Designing a minibinder against an Actinomycetota ester cyclase

A proline caps the start of a largely hydrophobic helix in this ester cyclase from Actinomycetota, and the binding site runs along that helix, with arginines near both ends. The starting binder had 67 residues in three helices.

Target: MGTLGAVRHASPGRHLAAPTPRQTARGPPGYSQTVTTWVQPDLADIARYAIEIACAGQLDRIPDFYDEQFVDHVNGMIFRGHAGARESVSFYRSLFPDLRFDIDDQVTEGDRVATRWTLHGTYRRRPVTLHGIVISHFRQGKIIEDHGITDSLALPRALGPLRTVLLLADIVRRRIRLPRGALGTRD

Starting binder: PATPAELARRERAYRGTFASVRRTIREDGDFSGALADSLLQNADEAQRQFDEAVANGELEELIDSLN

Modelled complex:
């Protein structure tokens, strides 16, 4: 959830920077530099790519962007490791098969990137828009910690009464997996 | 177009869903007091909108808009 925010399918994550022989790699893990010009993605680009792969469901790419000791803090919930990175998006992907994120703003300070994003999706023919912010902490070019907040009350307001009750029914029937704590317990 | 029997079955299914959701909100400890109150108010409004669609002969149109 807090790790999402792809604007579009602009770049393949597998080819972050041009592939080169192994000893020319200098950036974050998974990145290469060109022969004559050393180009490394900055941390903001890595944050965008990580969100893009999660959005696209390319879960086997998660180790390229997330540390094995990764911790995700979202609305009082905690998710750990690569499995945690996969789960943090599971709610919104199960709701919105057409899930798309726009990156509205990014601010980089040292080894941290704050990403403000807008989620777009469709639930039962109703387009919805949700806003959120995640702060990603980097170590050696991989995300080791996310702190995210989503405007979770916007969803019932965007859906209206009928779709909201149907969404709750979908959650109850386990059609849409809801992360533990999202219903107000232990927030 | 759906037959009257199909529409009647769909109506019953939606009404069962509304009842199930209300029951869950009231009985599941995962919902807080203020949140539960808000969701129950939402369920009441959903029920009223559904009843209006049925009374106006608009149930099939409503279901199509939701799917």
């Amino acid at each position: 959830m807090g790790t999402l925010g792809a604007v579009r399918h602009a770049s393949p994550g597998r080819h972050l920077a041009a592939p080169t022989p192994r000893q020319t790699a200098r950036g974050p893990p998974g990145y290469s530099q060109t022969v004559t010009t050393w180009v490394q993605p900055d941390l903001a680009d890595i944050a965008r790519y990580a969100i893009e792969i999660a959005c696209a469901g390319q879960l086997d790419r998660i180790p390229d962007f997330y540390d094995e000791q990764f911790v995700d803090h979202v609305n009082g919930m905690i998710f750990r490791g690569h499995a945690g990175a996969r789960e943090s998006v599971s709610f919104y992907r199960s709701l919105f098969p057409d899930l798309r994120f726009d990156i509205d703003d990014q601010v980089t300070e040292g080894d941290r990137v704050a990403t403000r994003w807008t989620l777009h999706g469709t639930y039962r023919r109703r387009p919805v828009t949700l806003h959120g912010i995640v702060i990603s902490h980097f170590r050696q070019g991989k995300i080791i910690e996310d702190h995210g907040i989503t405007d979770s009350l916007a969803l019932p307001r965007a859906l209206g009464p009928l779709r909201t009750v149907l969404l709750l029914a979908d959650i109850v029937r386990r059609r849409i997996r809801l992360p533990r704590g999202a219903l107000g317990t232990r927030d | 177009p759906a037959t009257p029997a199909e529409l009647a079955r769909r109506e019953r299914a939606y009404r069962g869903t509304f009842a199930s959701v209300r029951r869950t909100i009231r009985e599941d400890g995962d919902f807080s007091g203020a949140l539960a109150d808000s969701l129950l108010q939402n369920a009441d409004e959903a029920q009223r909108q559904f009843d209006e669609a049925v009374a106006n002969g608009e149930l099939e149109e409503l279901i199509d808009s939701l799917n």

Every effect reported here rests on a computed assessment of a modelled structure, and nothing was measured. Each step changed the reference, meaning the best design up to that point. Residues numbered above 100 are the target's, and lower numbers are the binder's unless stated otherwise.

In step 1, the F18L, L39G and L62K variant was set against the reference, and its predicted binding was far inferior. Phe18 in helix 1 had rested on Leu162 and Val165, Leu39 in helix 2 on Leu168, and Leu62 in helix 3 on Leu162. The variant could not be placed reliably on the target. Shrinking two hydrophobic side chains and charging a third probably removed too much nonpolar packing at once.

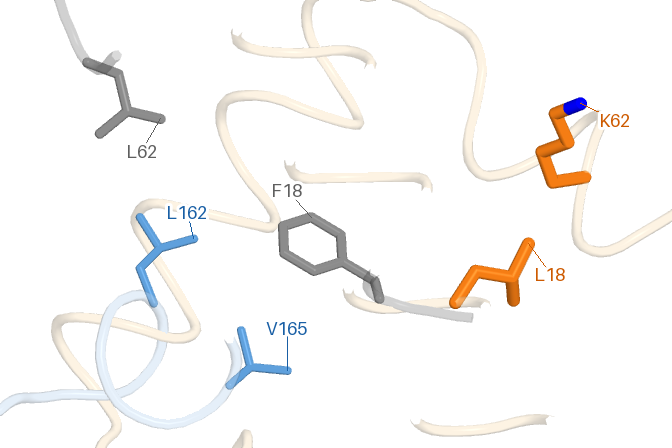
F18L and L62K are laid onto the earlier pose near Leu162 and Val165, with old side chains gray, new ones orange and target residues blue. Throughout, dashed lines are the polar contacts of just the one model drawn; the description keeps to bonds found in a majority of the models.

Step 2 combined F18M, E45A, F50Y and D64Y, and the complex was predicted to hold much less tightly than the reference. Met18 kept Val165 but lost Leu162. Ala45 still met Pro161, Tyr50 made no lasting contact, and Tyr64 lost the backbone hydrogen bond to Arg125. The binder shifted, bringing helix 2 onto Pro156 while Tyr14 left Leu166 and Val21 left Val165. A flexible methionine may have been a poor substitute for the broad ring.

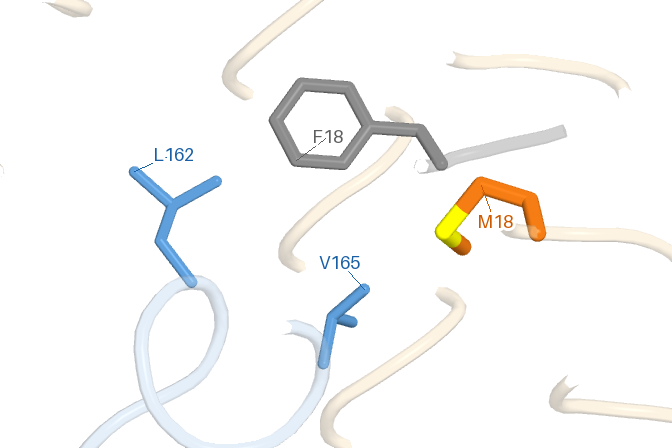
F18M is shown with the target's Leu162 and Val165.

In silico, F18K, V21I and F50I in step 3 lowered affinity sharply. Lys18 found no stable partner, as might be expected of a charge facing leucine and valine. Val21 had spanned Val165, Leu168 and Ala169, whereas Ile21 held only Leu168. The pose moved, with Ile50 reaching Leu162 and helix 2 meeting Ser152 and Pro156, but these additions evidently did not compensate.

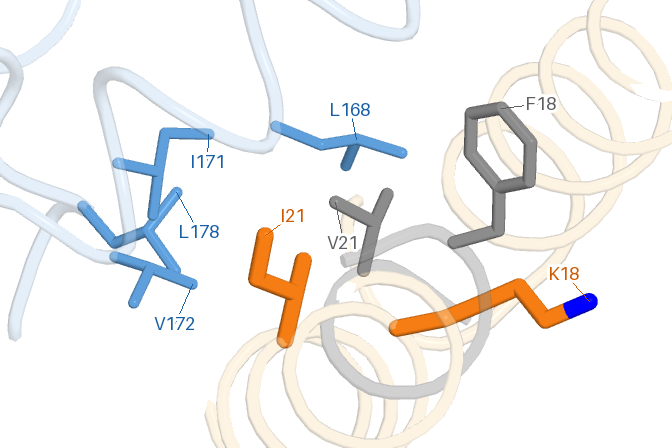
V21I and F18K are shown with Leu168, Ile171, Val172 and Leu178, the old binder laid onto the new pose.

For L39A, Q49M and L62F in step 4, the prediction was impaired binding. Ala39 no longer reached Leu168. Met49 lay against Leu162, where the glutamine had lain against Pro161, and Phe62 retained the leucine's contact with Leu162. The lost packing at position 39 was the likeliest cost, though it was not tested alone.

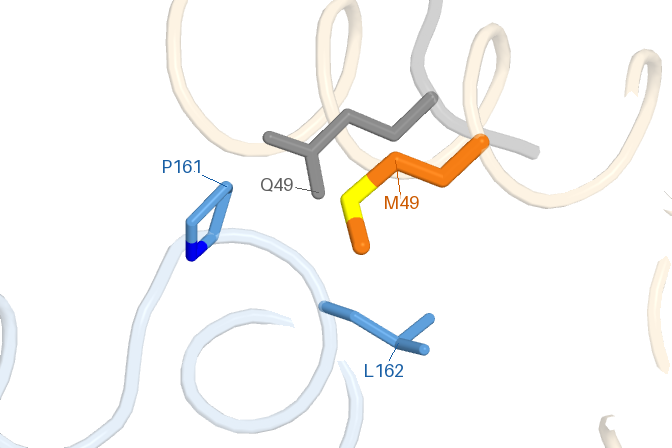
Q49M is shown with the target's Pro161 and Leu162.

Step 5 set A46V, S65Y and L66E against the reference, and modelled binding proved inferior. Glu66 gave up Leu166 but formed a salt bridge with Arg163 and hydrogen bonds to the backbone there and at Leu162. Tyr65 bonded to Arg126, where the serine's backbone had bonded to Arg163. Val46 kept Pro161 and traded Leu162 and Val165 for Thr164. In the shifted pose, Phe18 also lost Leu162 and Val21 lost Val165, suggesting that the new polar bonds could not repay the disturbed hydrophobic packing.

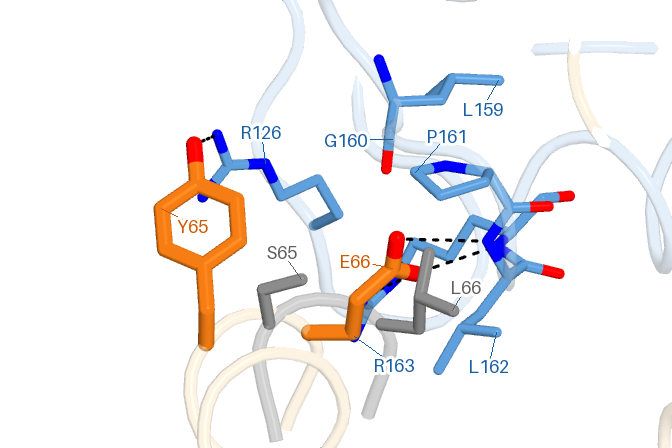
L66E and S65Y are shown with Arg126 and the stretch from Leu159 to Arg163, the old binder laid onto the new pose.

With F18Y, T24R and N67W in step 6, the complex was expected to be far weaker. Tyr18 held neither of the phenylalanine's partners, perhaps because its hydroxyl was ill suited to so nonpolar a spot. Arg24 only grazed Val172, which the threonine had rested against. At the binder's C-terminus, Trp67 leaned on Arg124 in place of the asparagine's hydrogen bond.

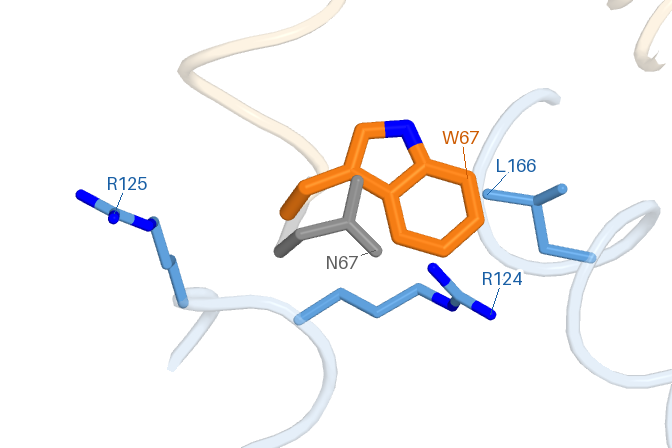
N67W is shown with the target's Arg124, Arg125 and Leu166.

Step 7 made L39I, N42D and A46N, which in silico left affinity about the same, so the reference stayed. The pose nevertheless moved. Ile39 left Leu168 for the target's Thr3. Asp42 gave up Pro161 and Thr164, met Leu168 and bonded to the backbone of the target's Thr3 and Leu4. Asn46 sat on Pro161 and Thr164, away from Leu162 and Val165. New contacts, including those with the target's N-terminus, seemed to balance the losses.

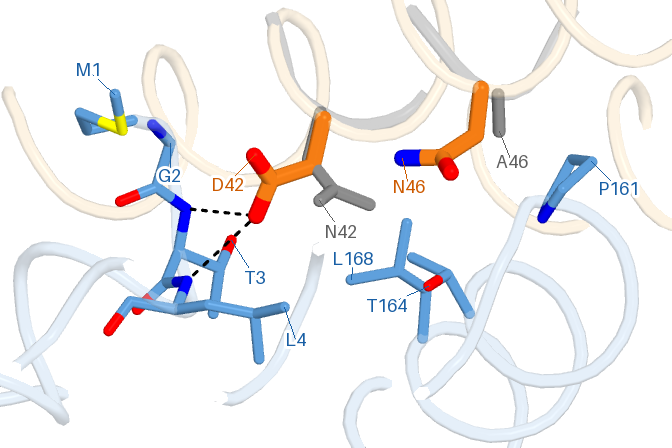
N42D and A46N are shown with the target's first four residues, Pro161, Thr164 and Leu168, the old binder laid onto the new pose.

The forecast for step 8, with Y14R, I25L, F31K and Q49E, was severely impaired binding. Tyr14 had covered Leu166, Ile25 had brushed Leu168, Phe31 in the first connecting loop had met Leu183, and Gln49 had met Pro161. No dependable pose emerged for the variant. Putting three charges at positions that had faced nonpolar residues was a plausible cause.

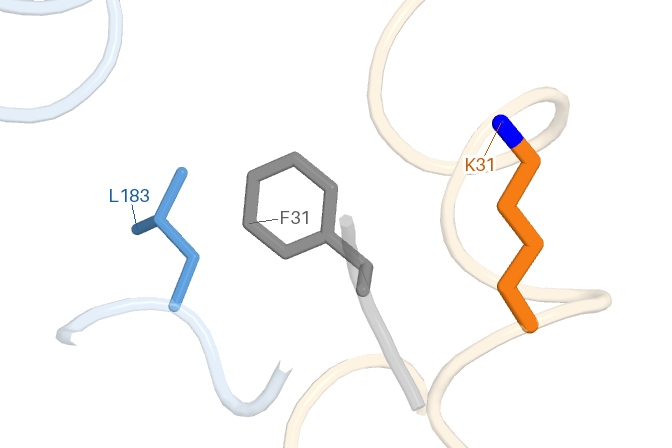
F31K is laid onto the earlier pose beside the target's Leu183.

In step 9, the S20E, A34E, S38H and F50L variant was compared with the reference, and its predicted binding was superior. None of the four original residues had held a lasting contact. Glu20 now lay along Val172 and formed a salt bridge with Arg173, a pairing suited to its carbon stem and acidic tip. Thr17 also settled against Arg173. His38 rested on Leu153 and Glu34 brushed it, while Leu50 stayed clear of the target. The interface appeared to have widened without sacrificing its centre, and this variant became the reference.

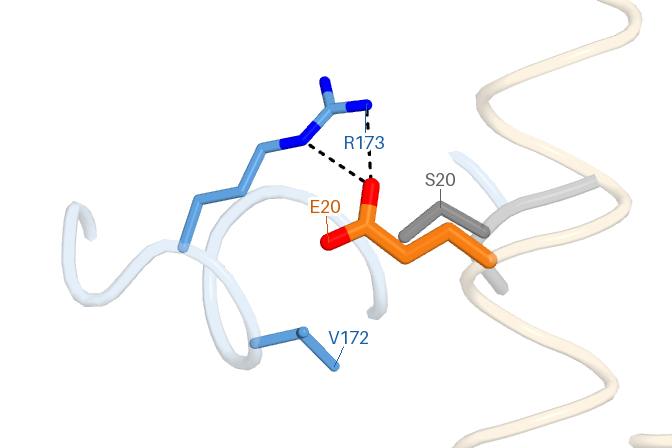
S20E is shown with the target's Val172 and Arg173.

Step 10 introduced V21Y, I25V and A43F, giving a complex predicted to bind less tightly. Tyr21 kept Leu168 and Ala169 but exchanged Val165 for Val172. Phe43 covered Val165 and Leu168, where the alanine had only skimmed Val165, and Val25 remained marginal. Glu20 and Thr24 both lost Val172, and Thr17 lost its packing against Arg173. The two new rings may have propped helix 1 away from the target.

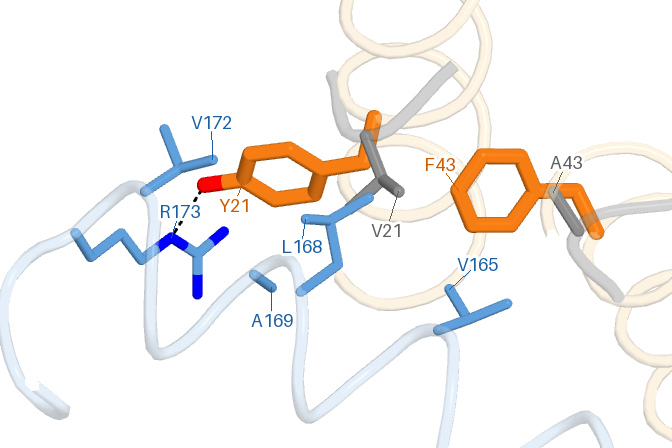
V21Y and A43F are shown with Val165, Leu168, Ala169, Val172 and Arg173.

In silico, G16A, D30I and F31Y in step 11 raised affinity, and all three were carried forward. Ala16 made no steady contact, though alanine generally stabilizes a helix better than glycine. Ile30 stayed against Arg180 without the aspartate's salt bridge, and Asp28 formed one instead. Tyr31 rested on Leu168, as the phenylalanine had by then come to do, and Ile25 closed onto the same leucine. Firmer enclosure of Leu168 may have helped, but no single change could be credited.

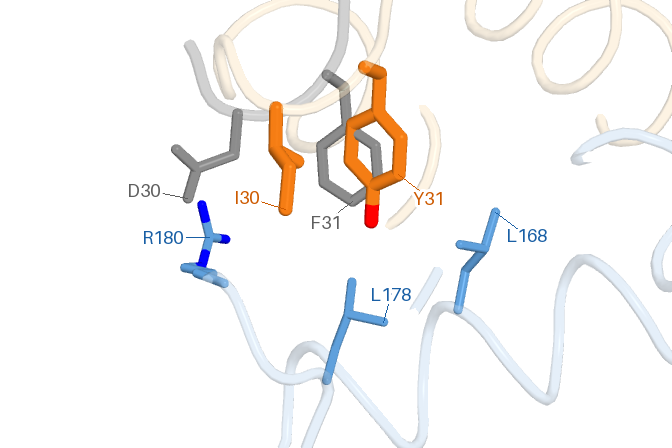
D30I and F31Y are shown with Leu168, Leu178 and Arg180.

Step 12 tried V21F, I30V and N67H, for which the calculation indicated greatly impaired binding. Phe21 kept Val165 and Leu168 but swapped Ala169 for Thr164. The shorter Val30 lost Arg180, and His67 was as peripheral as the asparagine. Glu20 and Thr24 again came off Val172, and Thr17 lost its packing on Arg173. The resemblance to step 10 suggested that a ring at position 21 crowded this part of the interface.

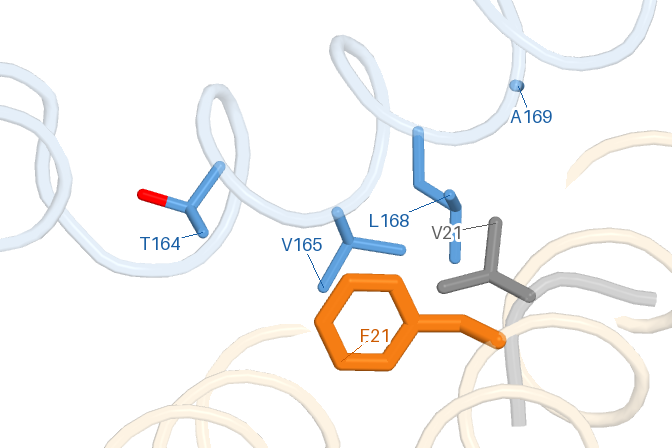
V21F is shown with Thr164, Val165, Leu168 and Ala169.

Against the reference, step 13's F18L, E20Y and N42F gave inferior modelled binding. Leu18 reached Val165 but not Leu162, as methionine had earlier. Tyr20 kept Val172 but could not form the salt bridge with Arg173. Phe42 spread over Pro156, Arg157 and Pro161 while leaving Thr164. Thr17 and Thr24 lost packing too, so the added bulk in helix 2 apparently failed to offset a looser helix 1.

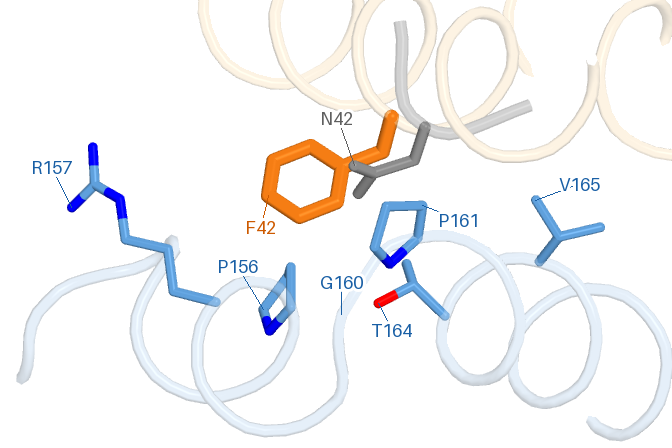
N42F is shown with Pro156, Arg157, Gly160, Pro161, Thr164 and Val165.

The complex carrying T24S, N42S and A43V, from step 14, was predicted to bind more tightly and became the reference. Val43 made full contact with Val165, which the alanine had hardly reached. Ser42 kept Pro161 but released Thr164, Ser24 only skimmed Val172, and the salt bridge from Asp28 to Arg180 disappeared. With several contacts lost, the gain was not fully explained. Valine may have filled a gap beside Val165 without the bulk of the phenylalanine in step 10.

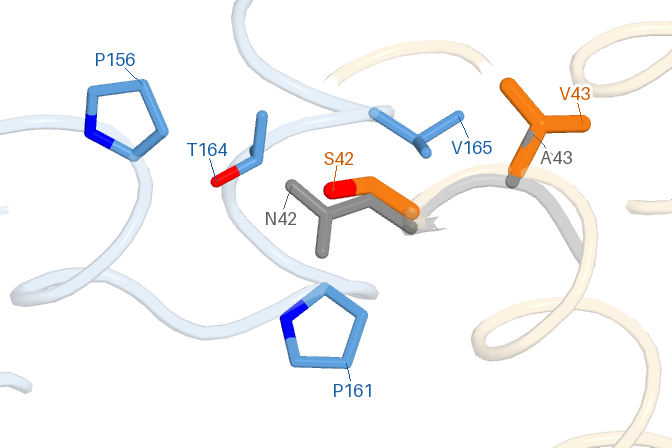
N42S and A43V are shown with Pro156, Pro161, Thr164 and Val165.

In step 15, V21T, H38R, Q49M and N67D lowered the computed affinity. Thr21 kept Val165 and Leu168 but lost Ala169. Arg38 still lay on Leu153, Met49 pressed more fully on Pro161 and Leu162 than the glutamine had, and Asp67 remained peripheral. Threonine is close to valine in shape, so placing its hydroxyl among nonpolar side chains may have been the cost.

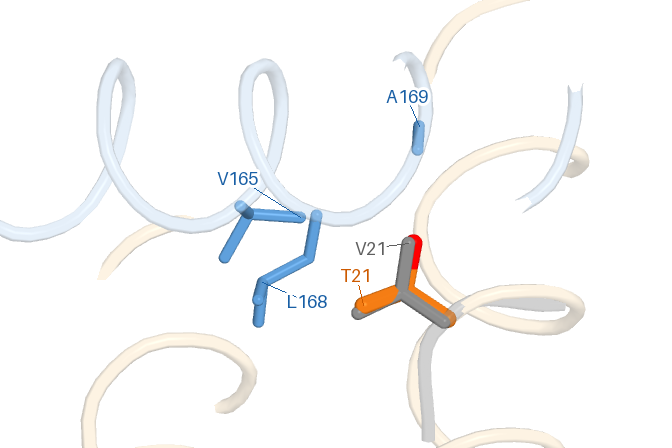
V21T is shown with Val165, Leu168 and Ala169.

For T17W, L35S and H38T in step 16, the model pointed to heavily impaired binding. Trp17 leaned on Arg173 but lacked the threonine's hydrogen bond, and Glu20 lost its salt bridge to that arginine. Ser35 and Thr38, both smaller than the residues they replaced, lost Leu153, as did Glu34. Ile25 also left Leu168. The variant thus seemed to loosen both edges of the interface together.

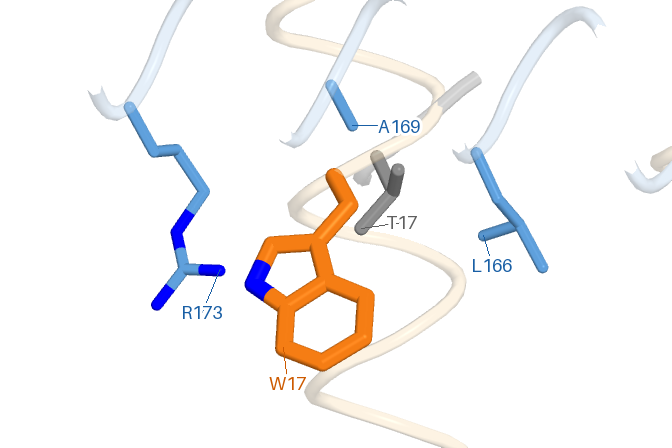
T17W is shown with Leu166, Ala169 and Arg173.

The best design overall was the step 14 variant, which carried the changes from steps 9, 11 and 14. It had a confidently modelled interface and was predicted to bind far better than the starting binder.

Final binder: PATPAELARRERAYRATFAEVRRSIREDGIYSGELADHLLQSVDEAQRQLDEAVANGELEELIDSLN

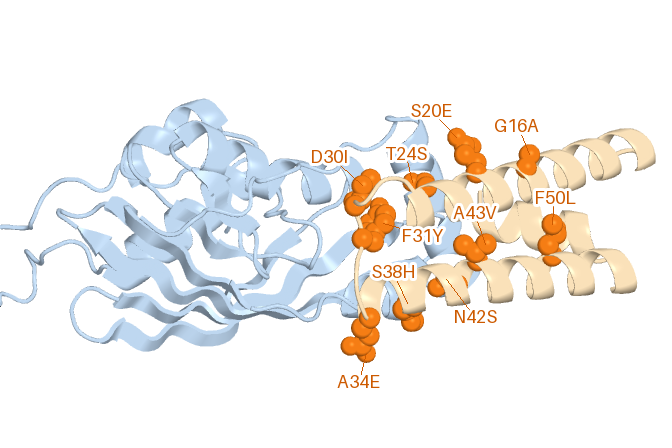
The whole final complex is shown with the target pale blue, the binder pale orange and side chains that differ from the start as orange spheres.

The predictions favored a close nonpolar fit along the target's helix, although changes always came in groups and single-position preferences remained inferences. Phe18 bridged Leu162 and Val165, and Val21 fitted among Val165, Leu168 and Ala169. Every variant that replaced either fared worse. Around them, the favored design had small nonpolar residues at positions 43 and 46 against Val165, Ser42 beside Pro161, and Ile25, Tyr31 and Leu39 around Leu168. Tyr14, Leu62 and Leu66 covered Leu162 and Leu166.

At the edges, the predictions favored a hydrogen-bonding Thr17 and an acidic Glu20 for Arg173, and side chains long enough to reach Leu153 at positions 34, 35 and 38. They argued against charges or hydroxyls in the hydrophobic centre, rings at position 21, glycine or alanine at position 39, and new polar bonds gained at the expense of central packing.